Substitutions in a nanobody modelled against a Legionella sensory box histidine kinase/response regulator

The starting design was a 116-residue nanobody (VHH) that lay across a largely helical face of its target, a sequence from a Legionella sensory box histidine kinase/response regulator. All structures and binding effects described here were computed, and none was measured in a laboratory.

Target sequence: MTAKLRILIVEDNAIAAKVLRNHCLKAGFAVDHATGAKAALKFLLQKHYRLILMDLGLADGDGRTLTQWIRGEKNLNQSTAIIVISAHMDETLKHACLAAGANEVLVKPVSRIILDKLLRDSQ

Starting nanobody: QVQLVESGGGLVQPRGSLRLSCAASGFTVGDALVSWYRQAPGKEREMVSTILPDSDEANYSDSVKGRFTISRDNAKNTVYLHMNSLKPEDTAVYYCNAYTPNSVPWGQGTQVTVSS

A model of the two together, with the target as the first chain:
Amino acid sequence: MTAKLRILIVEDNAIAAKVLRNHCLKAGFAVDHATGAKAALKFLLQKHYRLILMDLGLADGDGRTLTQWIRGEKNLNQSTAIIVISAHMDETLKHACLAAGANEVLVKPVSRIILDKLLRDSQ
Amino acid sequence: QVQLVESGGGLVQPRGSLRLSCAASGFTVGDALVSWYRQAPGKEREMVSTILPDSDEANYSDSVKGRFTISRDNAKNTVYLHMNSLKPEDTAVYYCNAYTPNSVPWGQGTQVTVSS
Repeated sequence: MTAKLRILIVEDNAIAAKVLRNHCLKAGFAVDHATGAKAALKFLLQKHYRLILMDLGLADGDGRTLTQWIRGEKNLNQSTAIIVISAHMDETLKHACLAAGANEVLVKPVSRIILDKLLRDSQ
Repeated sequence: QVQLVESGGGLVQPRGSLRLSCAASGFTVGDALVSWYRQAPGKEREMVSTILPDSDEANYSDSVKGRFTISRDNAKNTVYLHMNSLKPEDTAVYYCNAYTPNSVPWGQGTQVTVSS
């Protein structure tokens, strides 16, 4: 089997998205990039992902609400691992993200060491 | 306040038709992903159809493809489910649900019963 596992990056910042995409590609994943919540919904309805890297602040929505939708009802990605990435992190925000169904919350900028471990664990 | 209210359910004969309505308040349906789900007695709730925001692109479950059509009327802020060629296995409570930027509201549900 040589089919690549696929990662969805939900990020409106082009530079941040390119950095994440390059790491994922180097680790052997296929990558789709959604610039916002509406674009992400279209991908999520069409494809199964091994991992979703979710920016919390999106121009057209909140990553927590999108996470809640993914976990809500049966769909292609109901059980997909979701890592929320946030510019700010405190206990209240972390608990809200986990309650919405995220697997983990990371603070921007995401260190290479943390990202590499995450990608290894997703293979 | 964000709300969804379903209507249009009822008792219908096999091969009959119904139109369900999902009227929204507190948000614009054109900006939301709106879905119809159904739950038959003793079964898990399942997706029936979804209409994407900013377009008329729609998805359907295999069990309803070719028989059901989802549509949106932005002027009335309402999403419809047009149900044709109804079968007894379509009997369920039908719910509408929306993904909006800030919330994922549910309607109360409307009963559809297809007599044998």

Residues are numbered sequentially along each chain, without an antibody numbering scheme. The binder's CDR3 rested against the target's Ala37, Leu41, Thr65, Leu66 and Trp69, and CDR1 also reached Leu41. CDR2 met the target's Lys38, Lys42 and Leu45. In the binder's framework, Tyr37 and Trp106 lay against target Glu73, which formed a salt bridge with binder Arg45. Each round tested a substitution in the best design so far, called the current lead.

Round 1. L52F replaced a CDR2 leucine that packed against the target's Lys42 and Leu45. Grafting it onto the current lead greatly loosened the predicted grip. No reliable pose emerged, but a rigid phenyl ring may have fitted poorly in a space shaped for leucine.

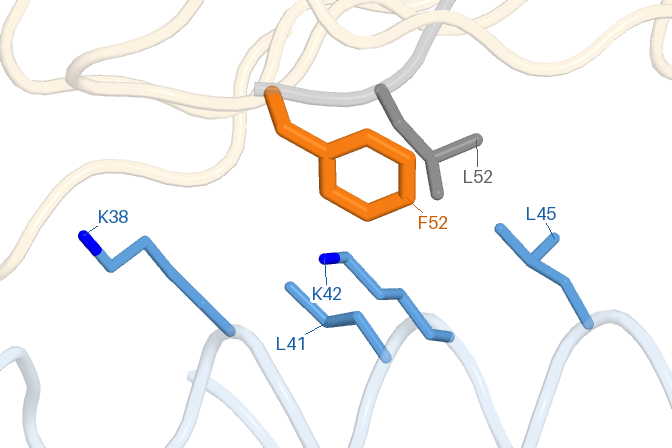
L52F near target Lys38, Leu41, Lys42 and Leu45, with the old side chain in gray, the new one in orange and target residues in blue. Only one of the repeated predictions is pictured each time, with dashes for its possible hydrogen bonds; some don't hold up in repeat predictions, and the text doesn't count them.

Round 2. Y99V altered the CDR3 tyrosine that contacted target Ala37, Leu41, Thr65, Leu66 and Trp69. Predicted affinity turned out far lower, and the binder could not be placed with confidence. Valine probably could not span a pocket that the broad aromatic ring had filled.

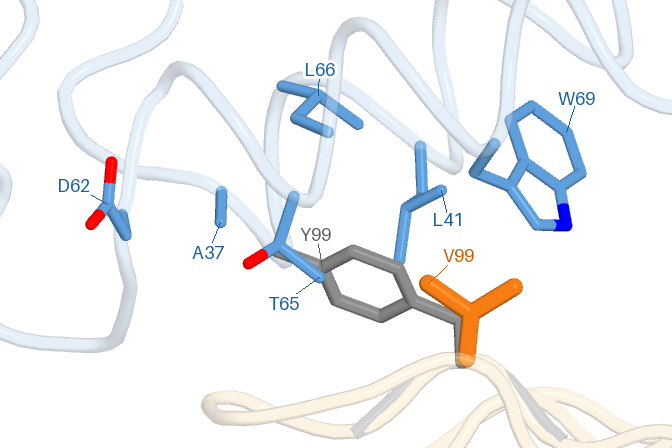
Y99V laid onto the earlier design's pose, with target Ala37, Leu41, Asp62, Thr65, Leu66 and Trp69.

Round 3. Y99F removed only the hydroxyl from the same pocket-filling tyrosine. The modelled complex seemed about as tightly bound, and the lead was kept. Phenylalanine retained all five packing partners, suggesting that the ring mattered and the hydroxyl was dispensable. Elsewhere, binder Asp31 gained a salt bridge to target Lys38, and binder Leu33 reached target Leu45. Binder Glu57 lost its bridge to target Lys42, and binder Pro101 traded a hydrogen bond with target Thr65 for one with the backbone of target Asp62.

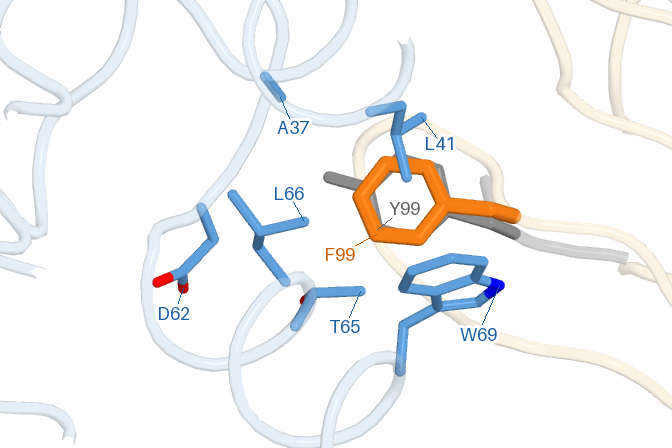
Y99F among target Ala37, Leu41, Asp62, Thr65, Leu66 and Trp69.

Round 4. L33M changed a CDR1 leucine that rested on target Leu41. The prediction placed it level with the current lead, and it was not adopted. Methionine kept that contact and extended to target Trp69, so a flexible hydrophobic chain appeared to serve as well as leucine.

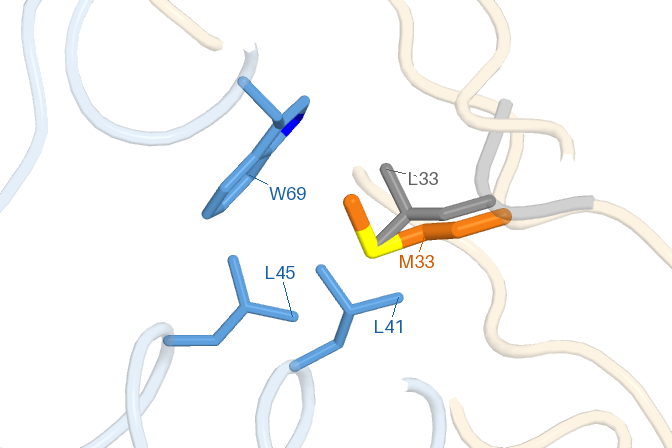
L33M beside target Leu41, Leu45 and Trp69.

Round 5. E57R reversed the charge of a CDR2 glutamate that formed a salt bridge with target Lys42. Following this substitution, the binder was expected to bind far less tightly. Its position was left uncertain, although repulsion between the arginine and the target's lysine was a plausible cause.

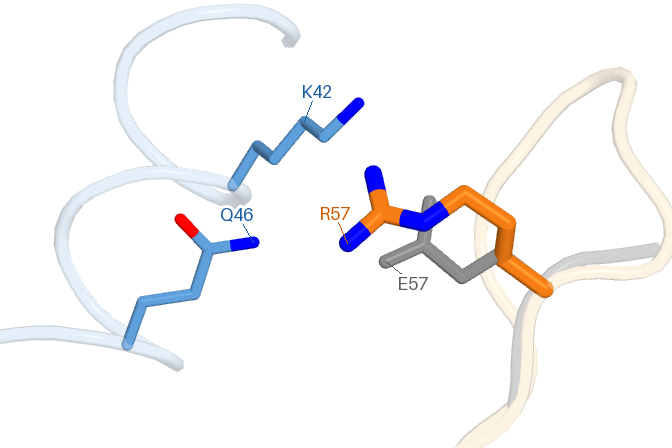
E57R laid onto the earlier design's pose, near target Lys42 and Gln46.

Round 6. L33T returned to the CDR1 leucine lying against target Leu41. With threonine in place, predicted binding was much weaker than for the current lead, and no dependable arrangement was found. Since methionine had been tolerated, threonine was probably too short and polar to cover this hydrophobic spot.

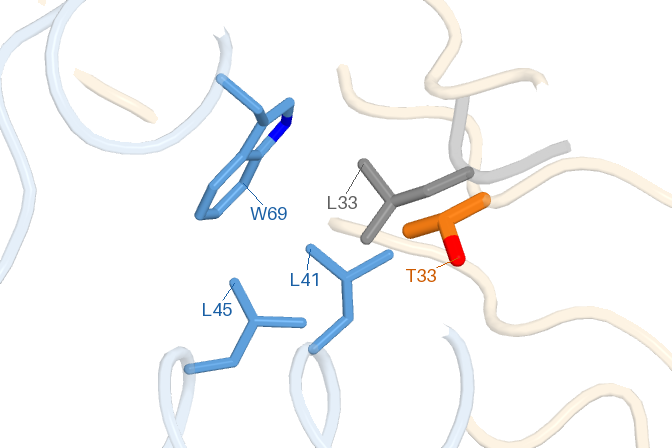
L33T with target Leu41, Leu45 and Trp69.

Round 7. N59F replaced a CDR2 asparagine that only grazed target Leu45. The modelled grip was essentially unchanged, so the lead stood. The new ring packed against target Leu45 and Gln46, but this additional contact, perhaps too peripheral, brought no evident benefit.

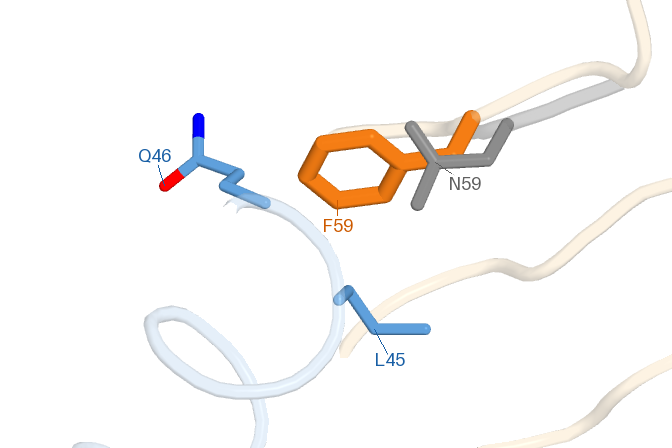
N59F next to target Leu45 and Gln46.

Round 8. E57Q neutralized the binder glutamate that paired with target Lys42. Computed affinity came out about the same, and the substitution was not retained. Glutamine lost the salt bridge and merely brushed target Gln46. The bridge therefore seemed expendable, which pointed to arginine's positive charge or bulk as the problem in round 5.

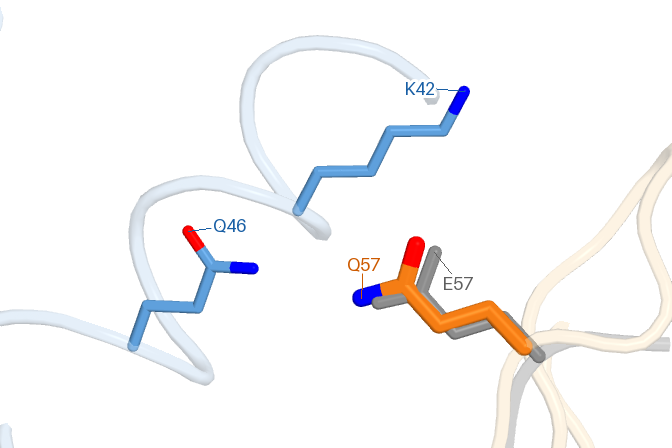
E57Q near target Lys42 and Gln46.

Round 9. D54A truncated a CDR2 aspartate that both packed against target Lys38 and formed a salt bridge with it. The predicted complex seemed far more loosely bound and had no well-defined geometry. This charge pair may have been a real anchor, although the aspartate could also have supported the shape of its loop.

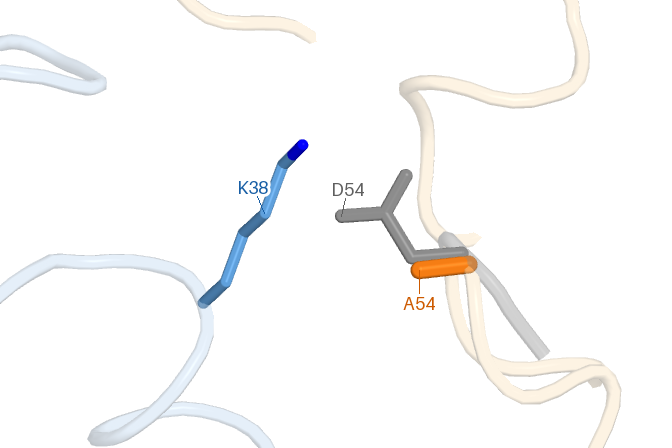
D54A laid onto the earlier design's pose, with target Lys38.

Round 10. L52G removed the binder side chain that lay against target Lys42 and Leu45. The model ranked it far below the current lead and gave no trustworthy placement. Glycine presumably left a gap and made CDR2 more flexible. Together with round 1, this suggested a need for a side chain close to leucine in size and shape.

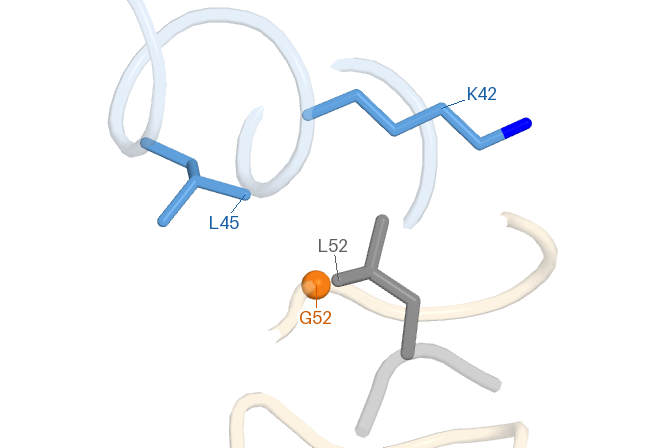
L52G beside target Lys42 and Leu45.

Round 11. Y99I put isoleucine in place of the binder tyrosine seated among target Ala37, Leu41, Thr65, Leu66 and Trp69. The variant was predicted to bind much less tightly, without settling into a credible pose. Hydrophobicity alone apparently could not replace a flat ring.

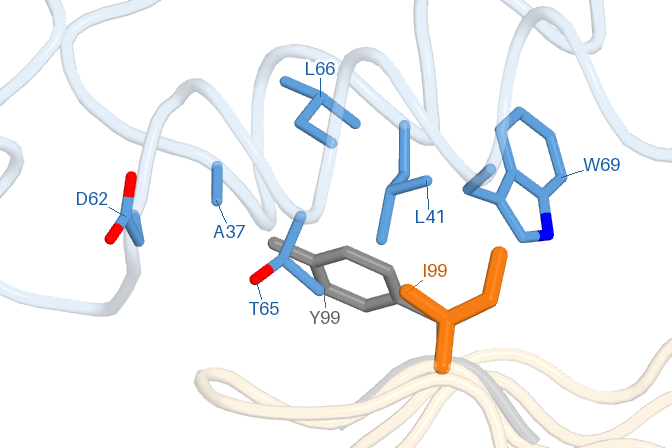
Y99I laid onto the earlier design's pose, with target Ala37, Leu41, Asp62, Thr65, Leu66 and Trp69.

Round 12. T100L changed a CDR3 threonine in marginal contact with target Thr65. With leucine in place, modelled binding was about the same, and the lead was unchanged. Leucine also scarcely reached Thr65, which probably explained the indifference. On the binder, Met47 gained packing against target Leu45 and Tyr99 gained a hydrogen bond to the backbone of target Leu66, while Asp54 and Val104 lost packing against target Lys38 and Trp69, respectively.

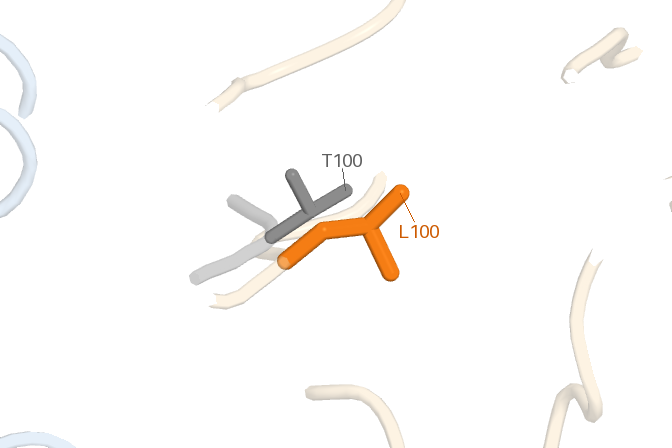
T100L, with no target residue close enough to be drawn.

Round 13. Y99M offered a long, flexible chain to the pocket between target Leu41 and Trp69 that binder Tyr99 occupied. Introducing it sharply loosened the predicted grip, and the docking was unresolved. Methionine had more reach than isoleucine but presumably still lacked the ring's broad, rigid surface.

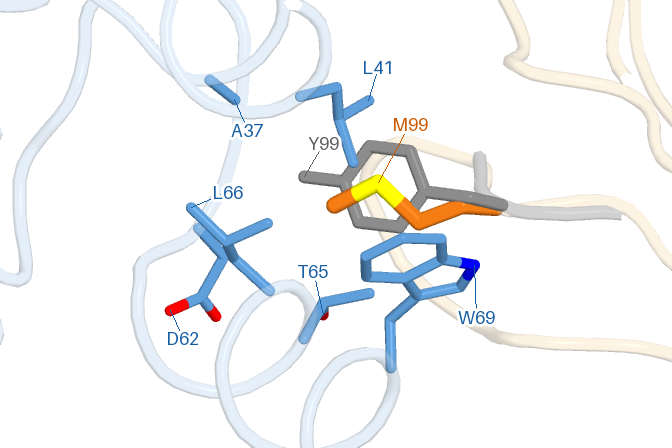
Y99M among target Ala37, Leu41, Asp62, Thr65, Leu66 and Trp69.

Round 14. Y99A cut the same binder tyrosine, with its five packing partners, back to a methyl group. Predicted affinity was far lower, again with no reliable pose. The pocket was probably left largely empty, consistent with phenylalanine being the only tolerated replacement.

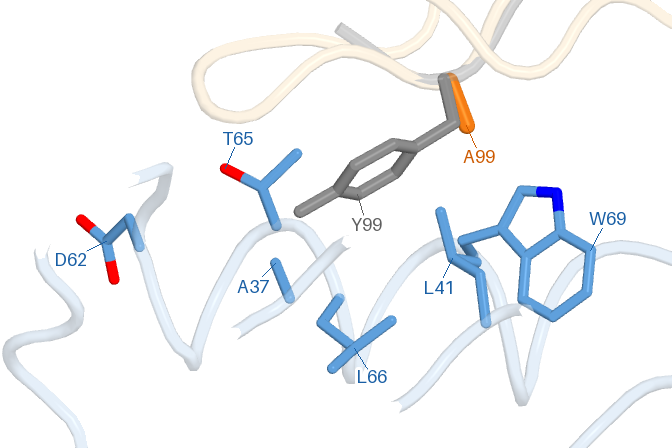
Y99A laid onto the earlier design's pose, with target Ala37, Leu41, Asp62, Thr65, Leu66 and Trp69.

Round 15. P101Y replaced a CDR3 proline that made a backbone hydrogen bond to target Thr65. The modelled complex seemed far more tightly bound, and this variant became the current lead. Tyr101 packed against target Ala37, Lys38 and Leu41 and formed a backbone-to-backbone hydrogen bond with target Asp62. The gain probably came from a second ring covering helical surface that proline had left unused. Binder Pro53 also reached target Leu41. These gains evidently outweighed the loss of binder Tyr99's contact with target Ala37, binder Asp54's packing against target Lys38, and binder Glu57's bridge to target Lys42.

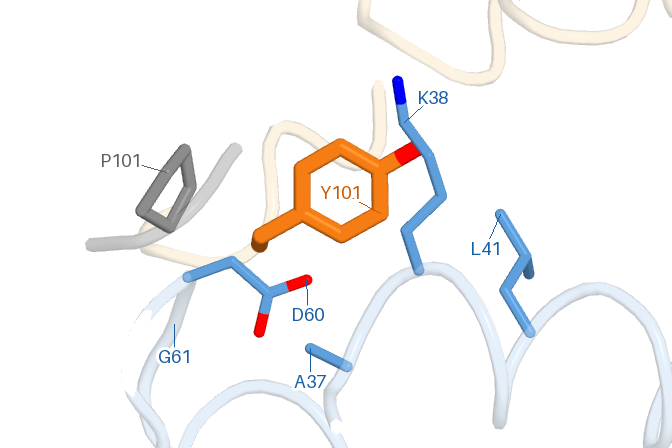
P101Y with target Ala37, Lys38, Leu41, Asp60 and Gly61.

Round 16. V104I lengthened a CDR3 valine that, in the current lead, contacted target Gln68 and Trp69. The prediction placed it above that lead, and it was carried forward. Isoleucine kept both contacts and added target Thr65, so its extra carbon probably filled a little more space along the helix.

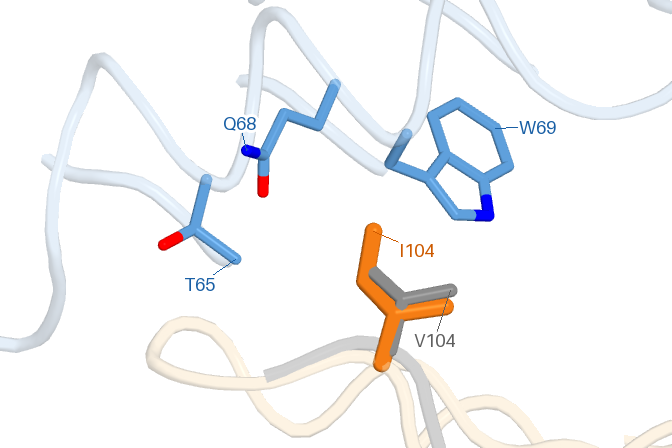
V104I against target Thr65, Gln68 and Trp69.

The best design overall was P101Y+V104I. It was predicted to bind far better than the starting nanobody, and its interface was modelled with confidence.

Final nanobody: QVQLVESGGGLVQPRGSLRLSCAASGFTVGDALVSWYRQAPGKEREMVSTILPDSDEANYSDSVKGRFTISRDNAKNTVYLHMNSLKPEDTAVYYCNAYTYNSIPWGQGTQVTVSS

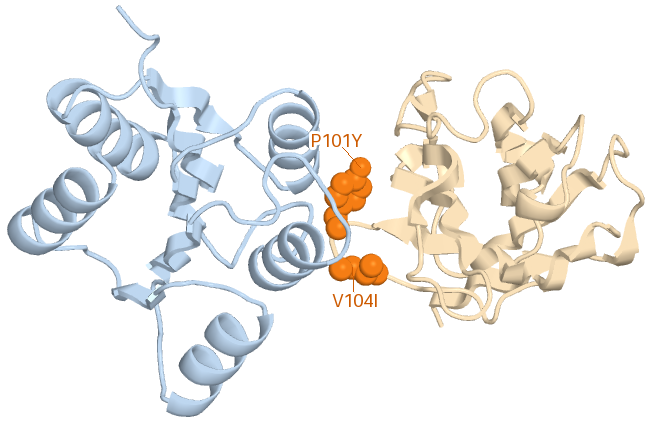
The whole final complex, with the target in pale blue, the binder in pale orange and the side chains that differ from the start as orange spheres.

The predictions favored a hydrophobic core built mainly from CDR3. Binder position 99 needed an aromatic ring, tyrosine or phenylalanine, against target Leu41, Thr65, Leu66 and Trp69. Tyrosine at 101 covered target Ala37, Lys38 and Leu41, and isoleucine at 104 fitted along target Thr65, Gln68 and Trp69. Binder position 33 accepted leucine or methionine. Leucine was preferred at 52, although it was not among the final design's main contacts.

Around this core, the models favored acidic side chains facing the target's lysines. In the final design, binder Asp54 bridged to Lys38 and Lys42, and binder Asp31 to Lys38. The framework contacts of Tyr37, Arg45 and Trp106 with target Glu73 persisted, but these residues were never varied. The changes to avoid in the binder were non-aromatic residues at 99, threonine at 33, phenylalanine or glycine at 52, removal of the aspartate at 54 and arginine at 57. Larger hydrophobic side chains at 59 and 100 offered no predicted advantage.